# Design review: an antibody Fv against a histidine phosphatase family protein

The target is a histidine phosphatase family protein from Micromonosporaceae, possibly a single domain of it.

Target sequence: MARTLLYLVRHGEQDPALGHSTDGGLSERGRRQADRLGRRLADDVLDHAPQPDEDAVGLRAAVDHFGADSAEDRYELVVTHNFVIGWFVRHVLDAPTWRWMSLNQENCGLTIVRWDTNRPPALVCFNDIGHL

Starting Fv: VH: DVQLQESGPSLVKPSQTLSLTCSVTGDSISSDPWSWIRKFPGNRLEYMGFVSDDGYILYNPSLKSRISITRDTSKNQYYLDLNSVTTEDTATYYCANFLLDYWGQGTLVTVSA VL: DIVLTQSPATLSVTPGNSVSLSCRASQSEDGPVHWYQQKSHESPRLLIKYVSQRESGIPSRFSGSGSGTDFTLSINSVETEDFGMYFCQQMGFTLSTFGGGTKLEIK

The site spans Arg10 on a strand, loop residues including His11, Glu54 and His81, and helical residues including Arg60, Phe83, Trp87, Trp98 and Trp100. Binder residues carry H: (heavy) or L: (light), while target residues are unprefixed; numbering is sequential along each chain.

All structures and binding effects here are computed, not measured. Each step modifies the template, the best design so far, and is compared with it.

## Step 1

H:Y59R/L:P32T/L:T94V is expected to leave affinity about unchanged. H:Arg59 keeps the tyrosine's backbone hydrogen bond with Glu54, and L:Thr32 rests on Trp98 as proline did. In CDR-L3, L:Val94 packs against Ala56, Leu59 and Trp87, where threonine only grazed the first two. Neighboring L:Phe93 loses a backbone hydrogen bond to Trp100, perhaps offsetting that gain. The template stays.

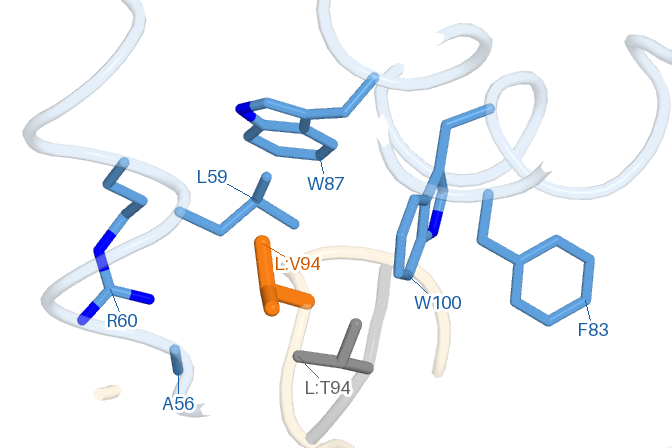
L:T94V near Ala56, Leu59 and Trp87, with the old side chain gray, the new one orange and target residues blue. These views use one predicted model apiece and draw its polar contacts as dashes; only those that persist from model to model count as bonds in the text.

## Step 2

L:V51T is expected to enhance affinity and becomes the template. Neither residue at this CDR-L2 position holds a steady target contact. Distant H:Asp54 gains a backbone hydrogen bond to His11, but the contacts do not explain how the new hydroxyl helps.

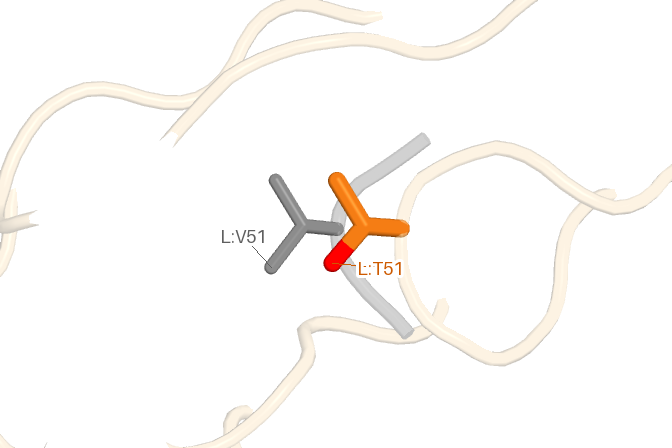
L:V51T, with no target residue close enough to draw.

## Step 3

H:L58V/L:E29V is expected to reduce affinity and is dropped. In CDR-H2, leucine packed against Glu54, Asp55 and Trp100, whereas the shorter valine only brushes Glu54. In CDR-L1, valine cannot replace glutamate's hydrogen bond to Thr97. Either loss could be responsible.

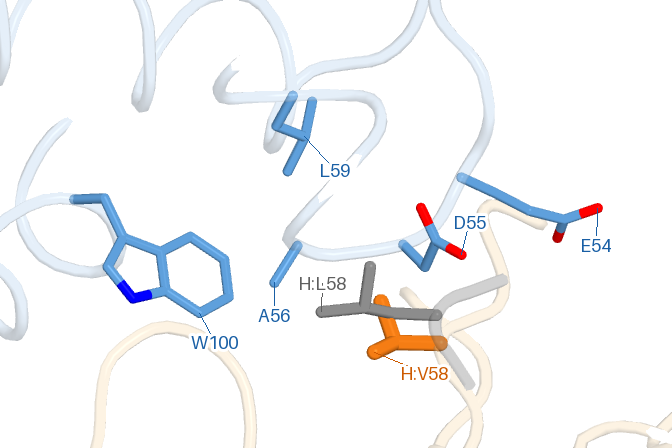
H:L58V near Glu54, Asp55 and Trp100.

## Step 4

With H:P33K/L:G31H, affinity is expected to fall, so the template stays. CDR-H1 position 33 trades proline's contact with Phe83 for lysine's with Trp100. L:His31 hydrogen-bonds to Thr97 and packs on it and Trp98, which glycine hardly reached. However, H:Asp54 loses its packing on Arg10 and backbone hydrogen bonds to His11 and His81, which may outweigh the additions.

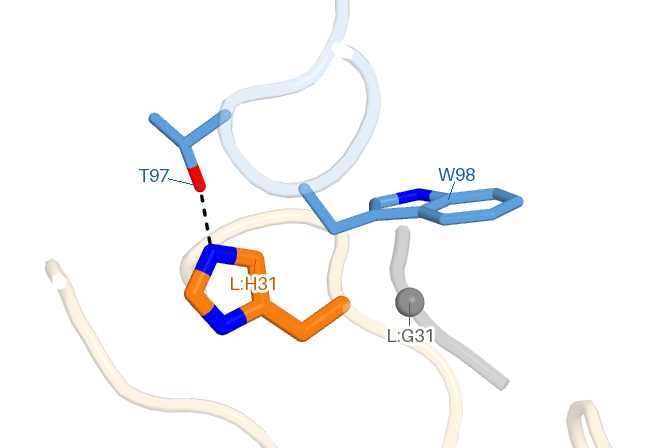
L:G31H beside Thr97 and Trp98.

## Step 5

H:D54L/H:I57N is expected to reduce affinity sharply and is discarded. The model cannot place this variant reliably. In the template, H:Asp54 forms a salt bridge with Arg10 and hydrogen bonds with His11, His81 and the Asn82 backbone, while H:Ile57 merely grazes Glu54. Putting uncharged leucine in that polar pocket is the likelier cause.

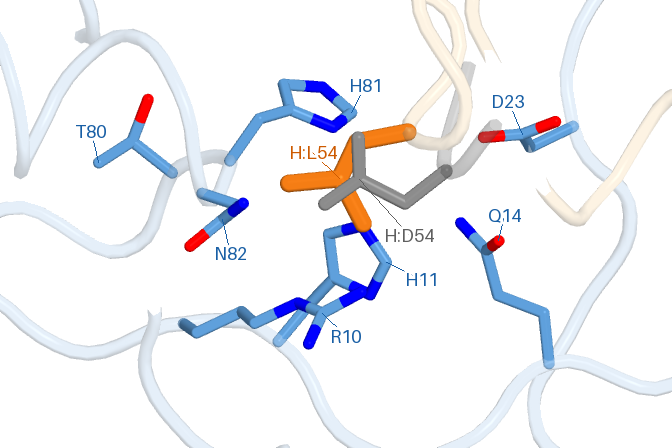
H:D54L laid onto the template's pose, near Arg10, His11, His81 and Asn82.

## Step 6

For H:S52K/H:Y56T, a large reduction in affinity is expected, and the template is retained. No dependable pose emerges. H:Ser52 sat against Phe83, and H:Tyr56 against His81 and Val84. Lysine may crowd the first spot, and threonine may underfill the second.

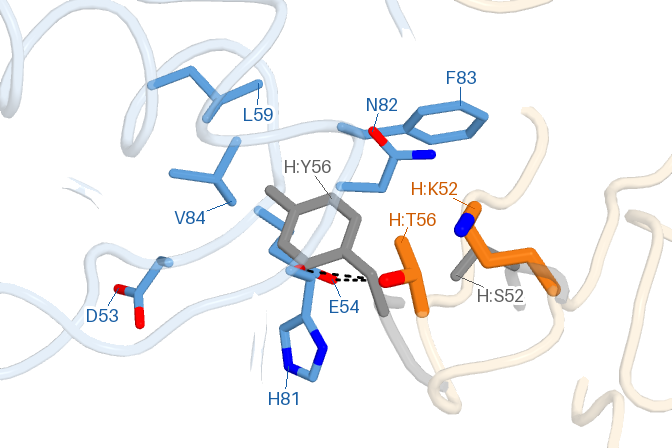
H:S52K/H:Y56T near His81, Phe83 and Val84.

## Step 7

H:G55F/L:F93L is expected to make little difference to affinity and is not kept. H:Phe55 reaches Gln14 and Gly19, where glycine only skimmed His81. L:Leu93 contacts just Arg60 and Trp87, whereas phenylalanine spanned Ala56, Leu59, Trp87, Thr97 and Trp100. A gain in one loop may cancel a loss in the other.

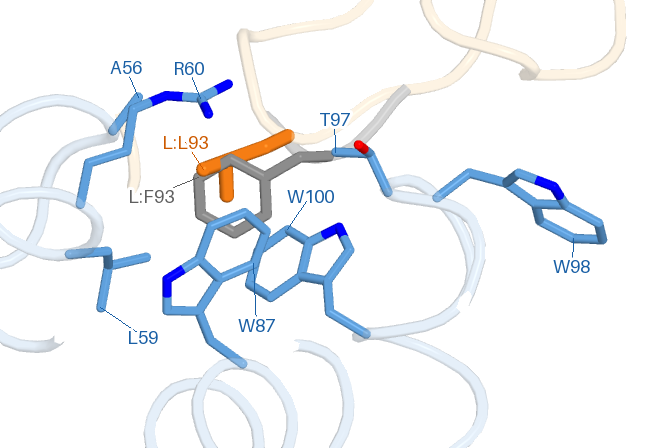
L:F93L near Leu59, Arg60, Trp87 and Trp100.

## Step 8

L:P32A/L:Y50F is expected to reduce affinity, leaving the template in place. Alanine keeps proline's contact with Trp98, and L:Phe50 packs on Trp98 and Met101, where tyrosine only brushed Trp98. Yet L:Asp30 loses its backbone hydrogen bond to Trp98 as L:Glu29 gains one to Thr97, suggesting a shift in CDR-L1.

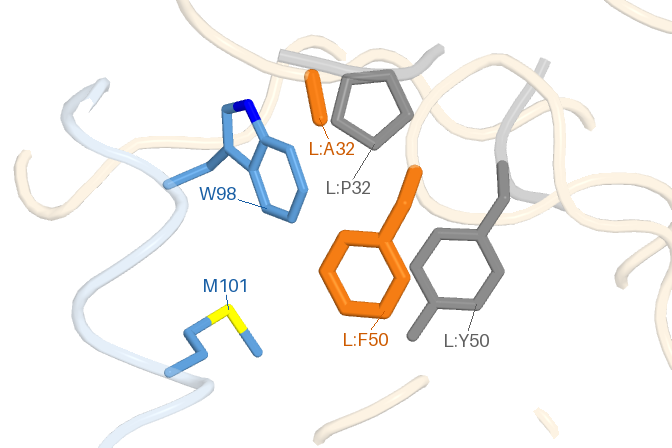
L:P32A/L:Y50F beside Trp98 and Met101.

## Step 9

Affinity is expected to drop steeply with H:S52V/L:G31F, which is set aside. Its placement is too uncertain to read new contacts. Serine lay against Phe83, and glycine at the edge of Trp98. Both replacements add bulk, and a second poor result at H:Ser52 hints at limited room there.

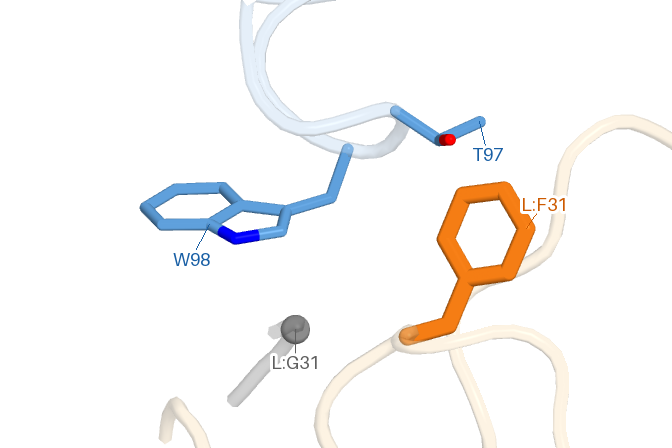
L:G31F near Thr97 and Trp98.

## Step 10

H:P33S/H:I57L/H:L58Q is expected to enhance affinity, and all three substitutions enter the template. Serine loosens proline's contact with Phe83, and H:Leu57 grazes Glu54 as isoleucine did. H:Gln58 exchanges leucine's packing for a hydrogen bond to the Glu54 backbone. H:Tyr56 also bonds to that backbone, and H:Asp53 gains a salt bridge with Arg10. This richer polar network may explain the gain, though no substitution is isolated.

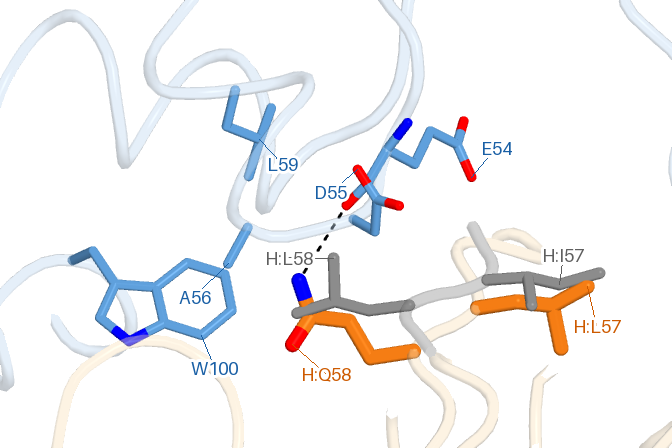
H:I57L/H:L58Q near Glu54, Asp55 and Trp100.

## Step 11

H:D53R/H:Y56M/L:F93W is expected to reduce affinity and is not adopted. H:Arg53 hydrogen-bonds to Asn104 but forfeits aspartate's salt bridge with Arg10. Methionine preserves tyrosine's packing, without its hydrogen bond to the Glu54 backbone. L:Trp93 keeps Trp87 and Thr97 but loses Ala56, Leu59 and Arg60. Each substitution gives up something that could matter.

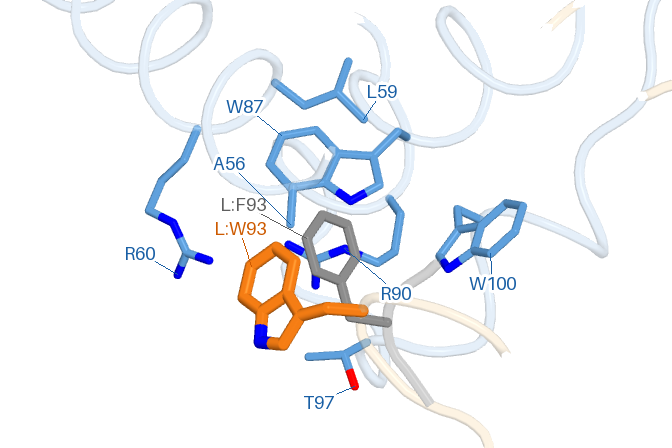
L:F93W near Ala56, Leu59, Arg60 and Trp87.

## Step 12

On its own, H:D54H is expected to reduce affinity greatly, so aspartate stays. The variant has no reliable pose. Histidine is larger and lacks a negative charge, so it probably cannot reproduce the pairing with Arg10 or fit between His11 and His81. Here the loss traces to position 54 alone.

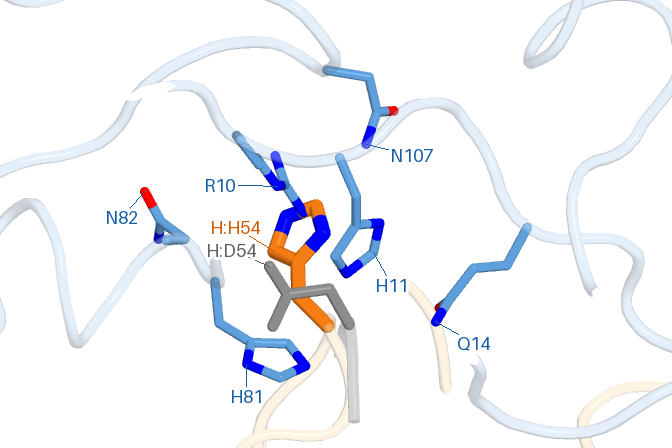
H:D54H laid onto the template's pose, near Arg10, His11 and His81.

## Step 13

A large loss of affinity is expected from H:D54Y/H:Y56V, and the template stands. The model finds no convincing placement. Tyrosine replaces the carboxylate facing Arg10 with a bulky neutral ring. Valine removes the ring that lay across Glu54, His81, Phe83 and Val84, although changing H:Asp54 may be enough.

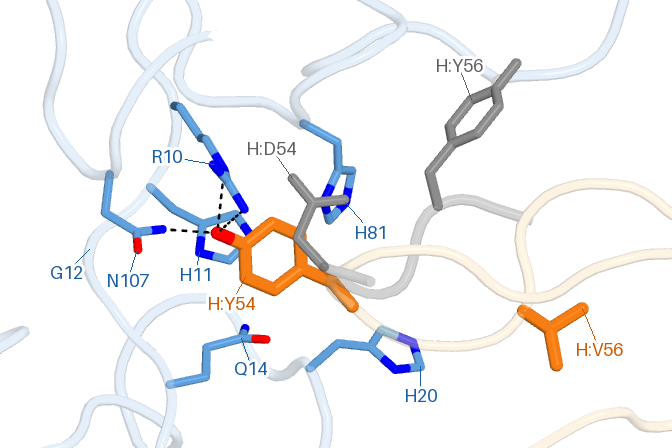
H:D54Y/H:Y56V near Arg10, His11 and His81.

## Step 14

H:D53G/L:E29Y/L:P32A is expected to reduce affinity markedly and is discarded. Its pose is unresolved. The substitutions remove a salt bridge to Arg10, put a ring where glutamate brushed Thr97, and replace the proline against Trp98. Glycine and alanine could also loosen their loops, but these effects cannot be separated.

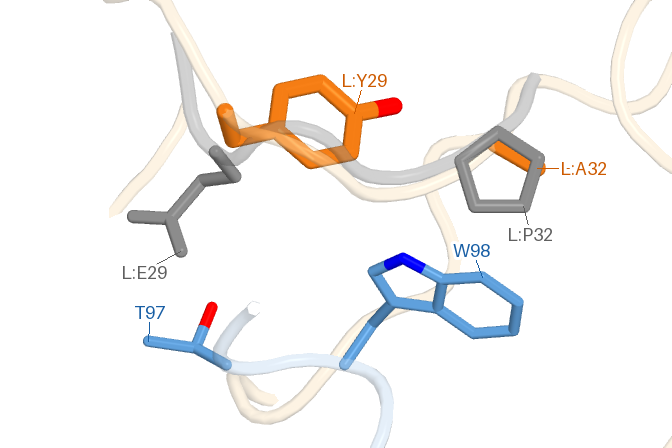
L:E29Y/L:P32A laid onto the template's pose, near Thr97 and Trp98.

## Step 15

With L:G31I/L:T94D, affinity is expected to rise, making this the new template. L:Ile31 packs on Trp98, giving the indole a nonpolar partner that glycine could not supply. L:Asp94 forms a salt bridge with Arg60, where threonine only skimmed Ala56 and Trp100. Both plausibly contribute.

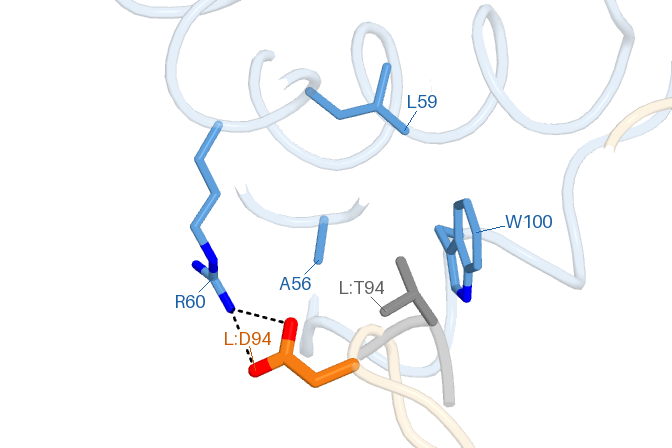
L:T94D near Ala56, Arg60 and Trp100.

## Step 16

H:F50H/H:D54N is expected to reduce affinity severely, and neither substitution is kept. No trustworthy pose results. Histidine puts a more polar ring where H:Phe50 met Phe83. Asparagine keeps aspartate's shape without its charge, suggesting that Arg10 needs an anion, although the accompanying substitution clouds this inference.

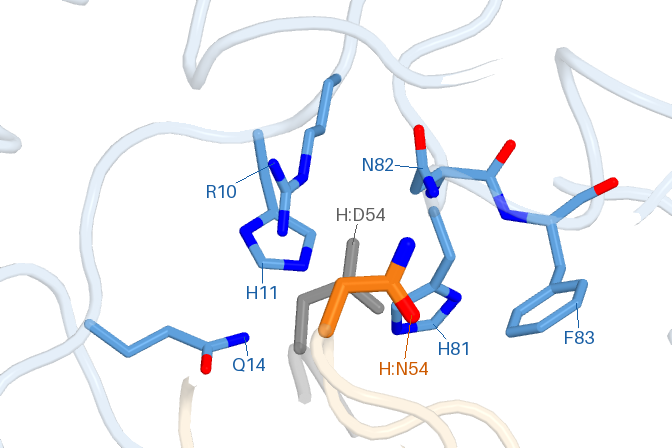
H:D54N laid onto the template's pose, near Arg10, His81 and Asn82.

## Step 17

H:G55W/H:Q58R is expected to enhance affinity and is carried forward. Tryptophan packs on Gln14 and His20, where glycine hardly reached Thr22 and His81. Glutamine at 58 had been resting on Trp100; arginine instead lies against Asp55 and Ala56. The added ring surface and a positive charge near acidic residues may both help, although no new salt bridge appears.

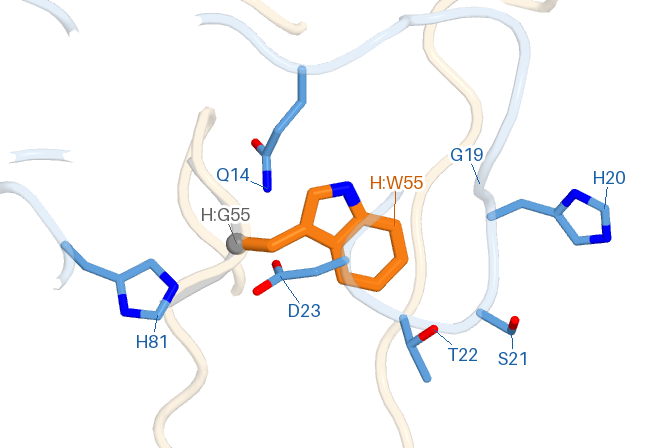
H:G55W near Gln14, His20, Thr22 and His81.

## What this target wants from a binder

The best design comes from step 17 and carries H:P33S/H:G55W/H:I57L/H:L58R with L:G31I/L:V51T/L:T94D. It is expected to bind far more strongly than the starting Fv, and its interface is modelled with confidence.

Final Fv: VH: DVQLQESGPSLVKPSQTLSLTCSVTGDSISSDSWSWIRKFPGNRLEYMGFVSDDWYLRYNPSLKSRISITRDTSKNQYYLDLNSVTTEDTATYYCANFLLDYWGQGTLVTVSA VL: DIVLTQSPATLSVTPGNSVSLSCRASQSEDIPVHWYQQKSHESPRLLIKYTSQRESGIPSRFSGSGSGTDFTLSINSVETEDFGMYFCQQMGFDLSTFGGGTKLEIK

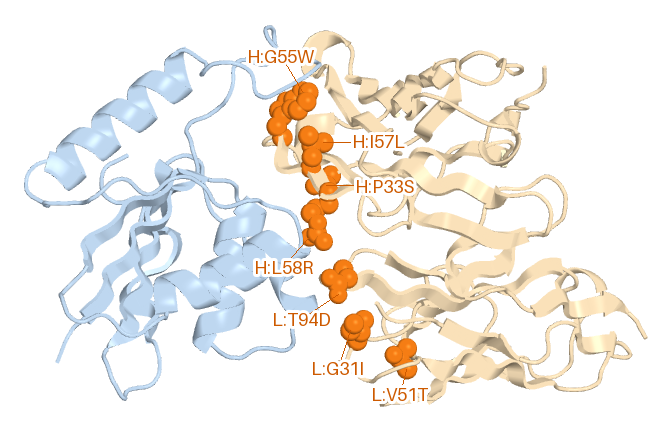
The final complex, with the target pale blue, the binder pale orange and side chains that differ from the start as orange spheres.

The predictions favor an acidic CDR-H2 anchor: above all H:Asp54 among Arg10, His11, His81 and Asn82, supported by H:Asp53. Around it, they favor keeping H:Phe50 and small H:Ser52 against Phe83, and H:Tyr56 between the Glu54 backbone and His81. A large aromatic at heavy position 55 and a long polar side chain at 58 appear useful.

On the light chain, they favor L:Ile31 and L:Pro32 against Trp98, L:Phe93 across Leu59, Trp87 and Trp100, and L:Asp94 facing Arg60. L:Thr51 is favored without a direct contact.

The clearest thing to avoid is replacing H:Asp54. Enlarging H:Ser52, removing the charge of H:Asp53 or the ring of H:Tyr56, and shortening heavy position 58 also look unfavorable, though that evidence comes only from combined substitutions.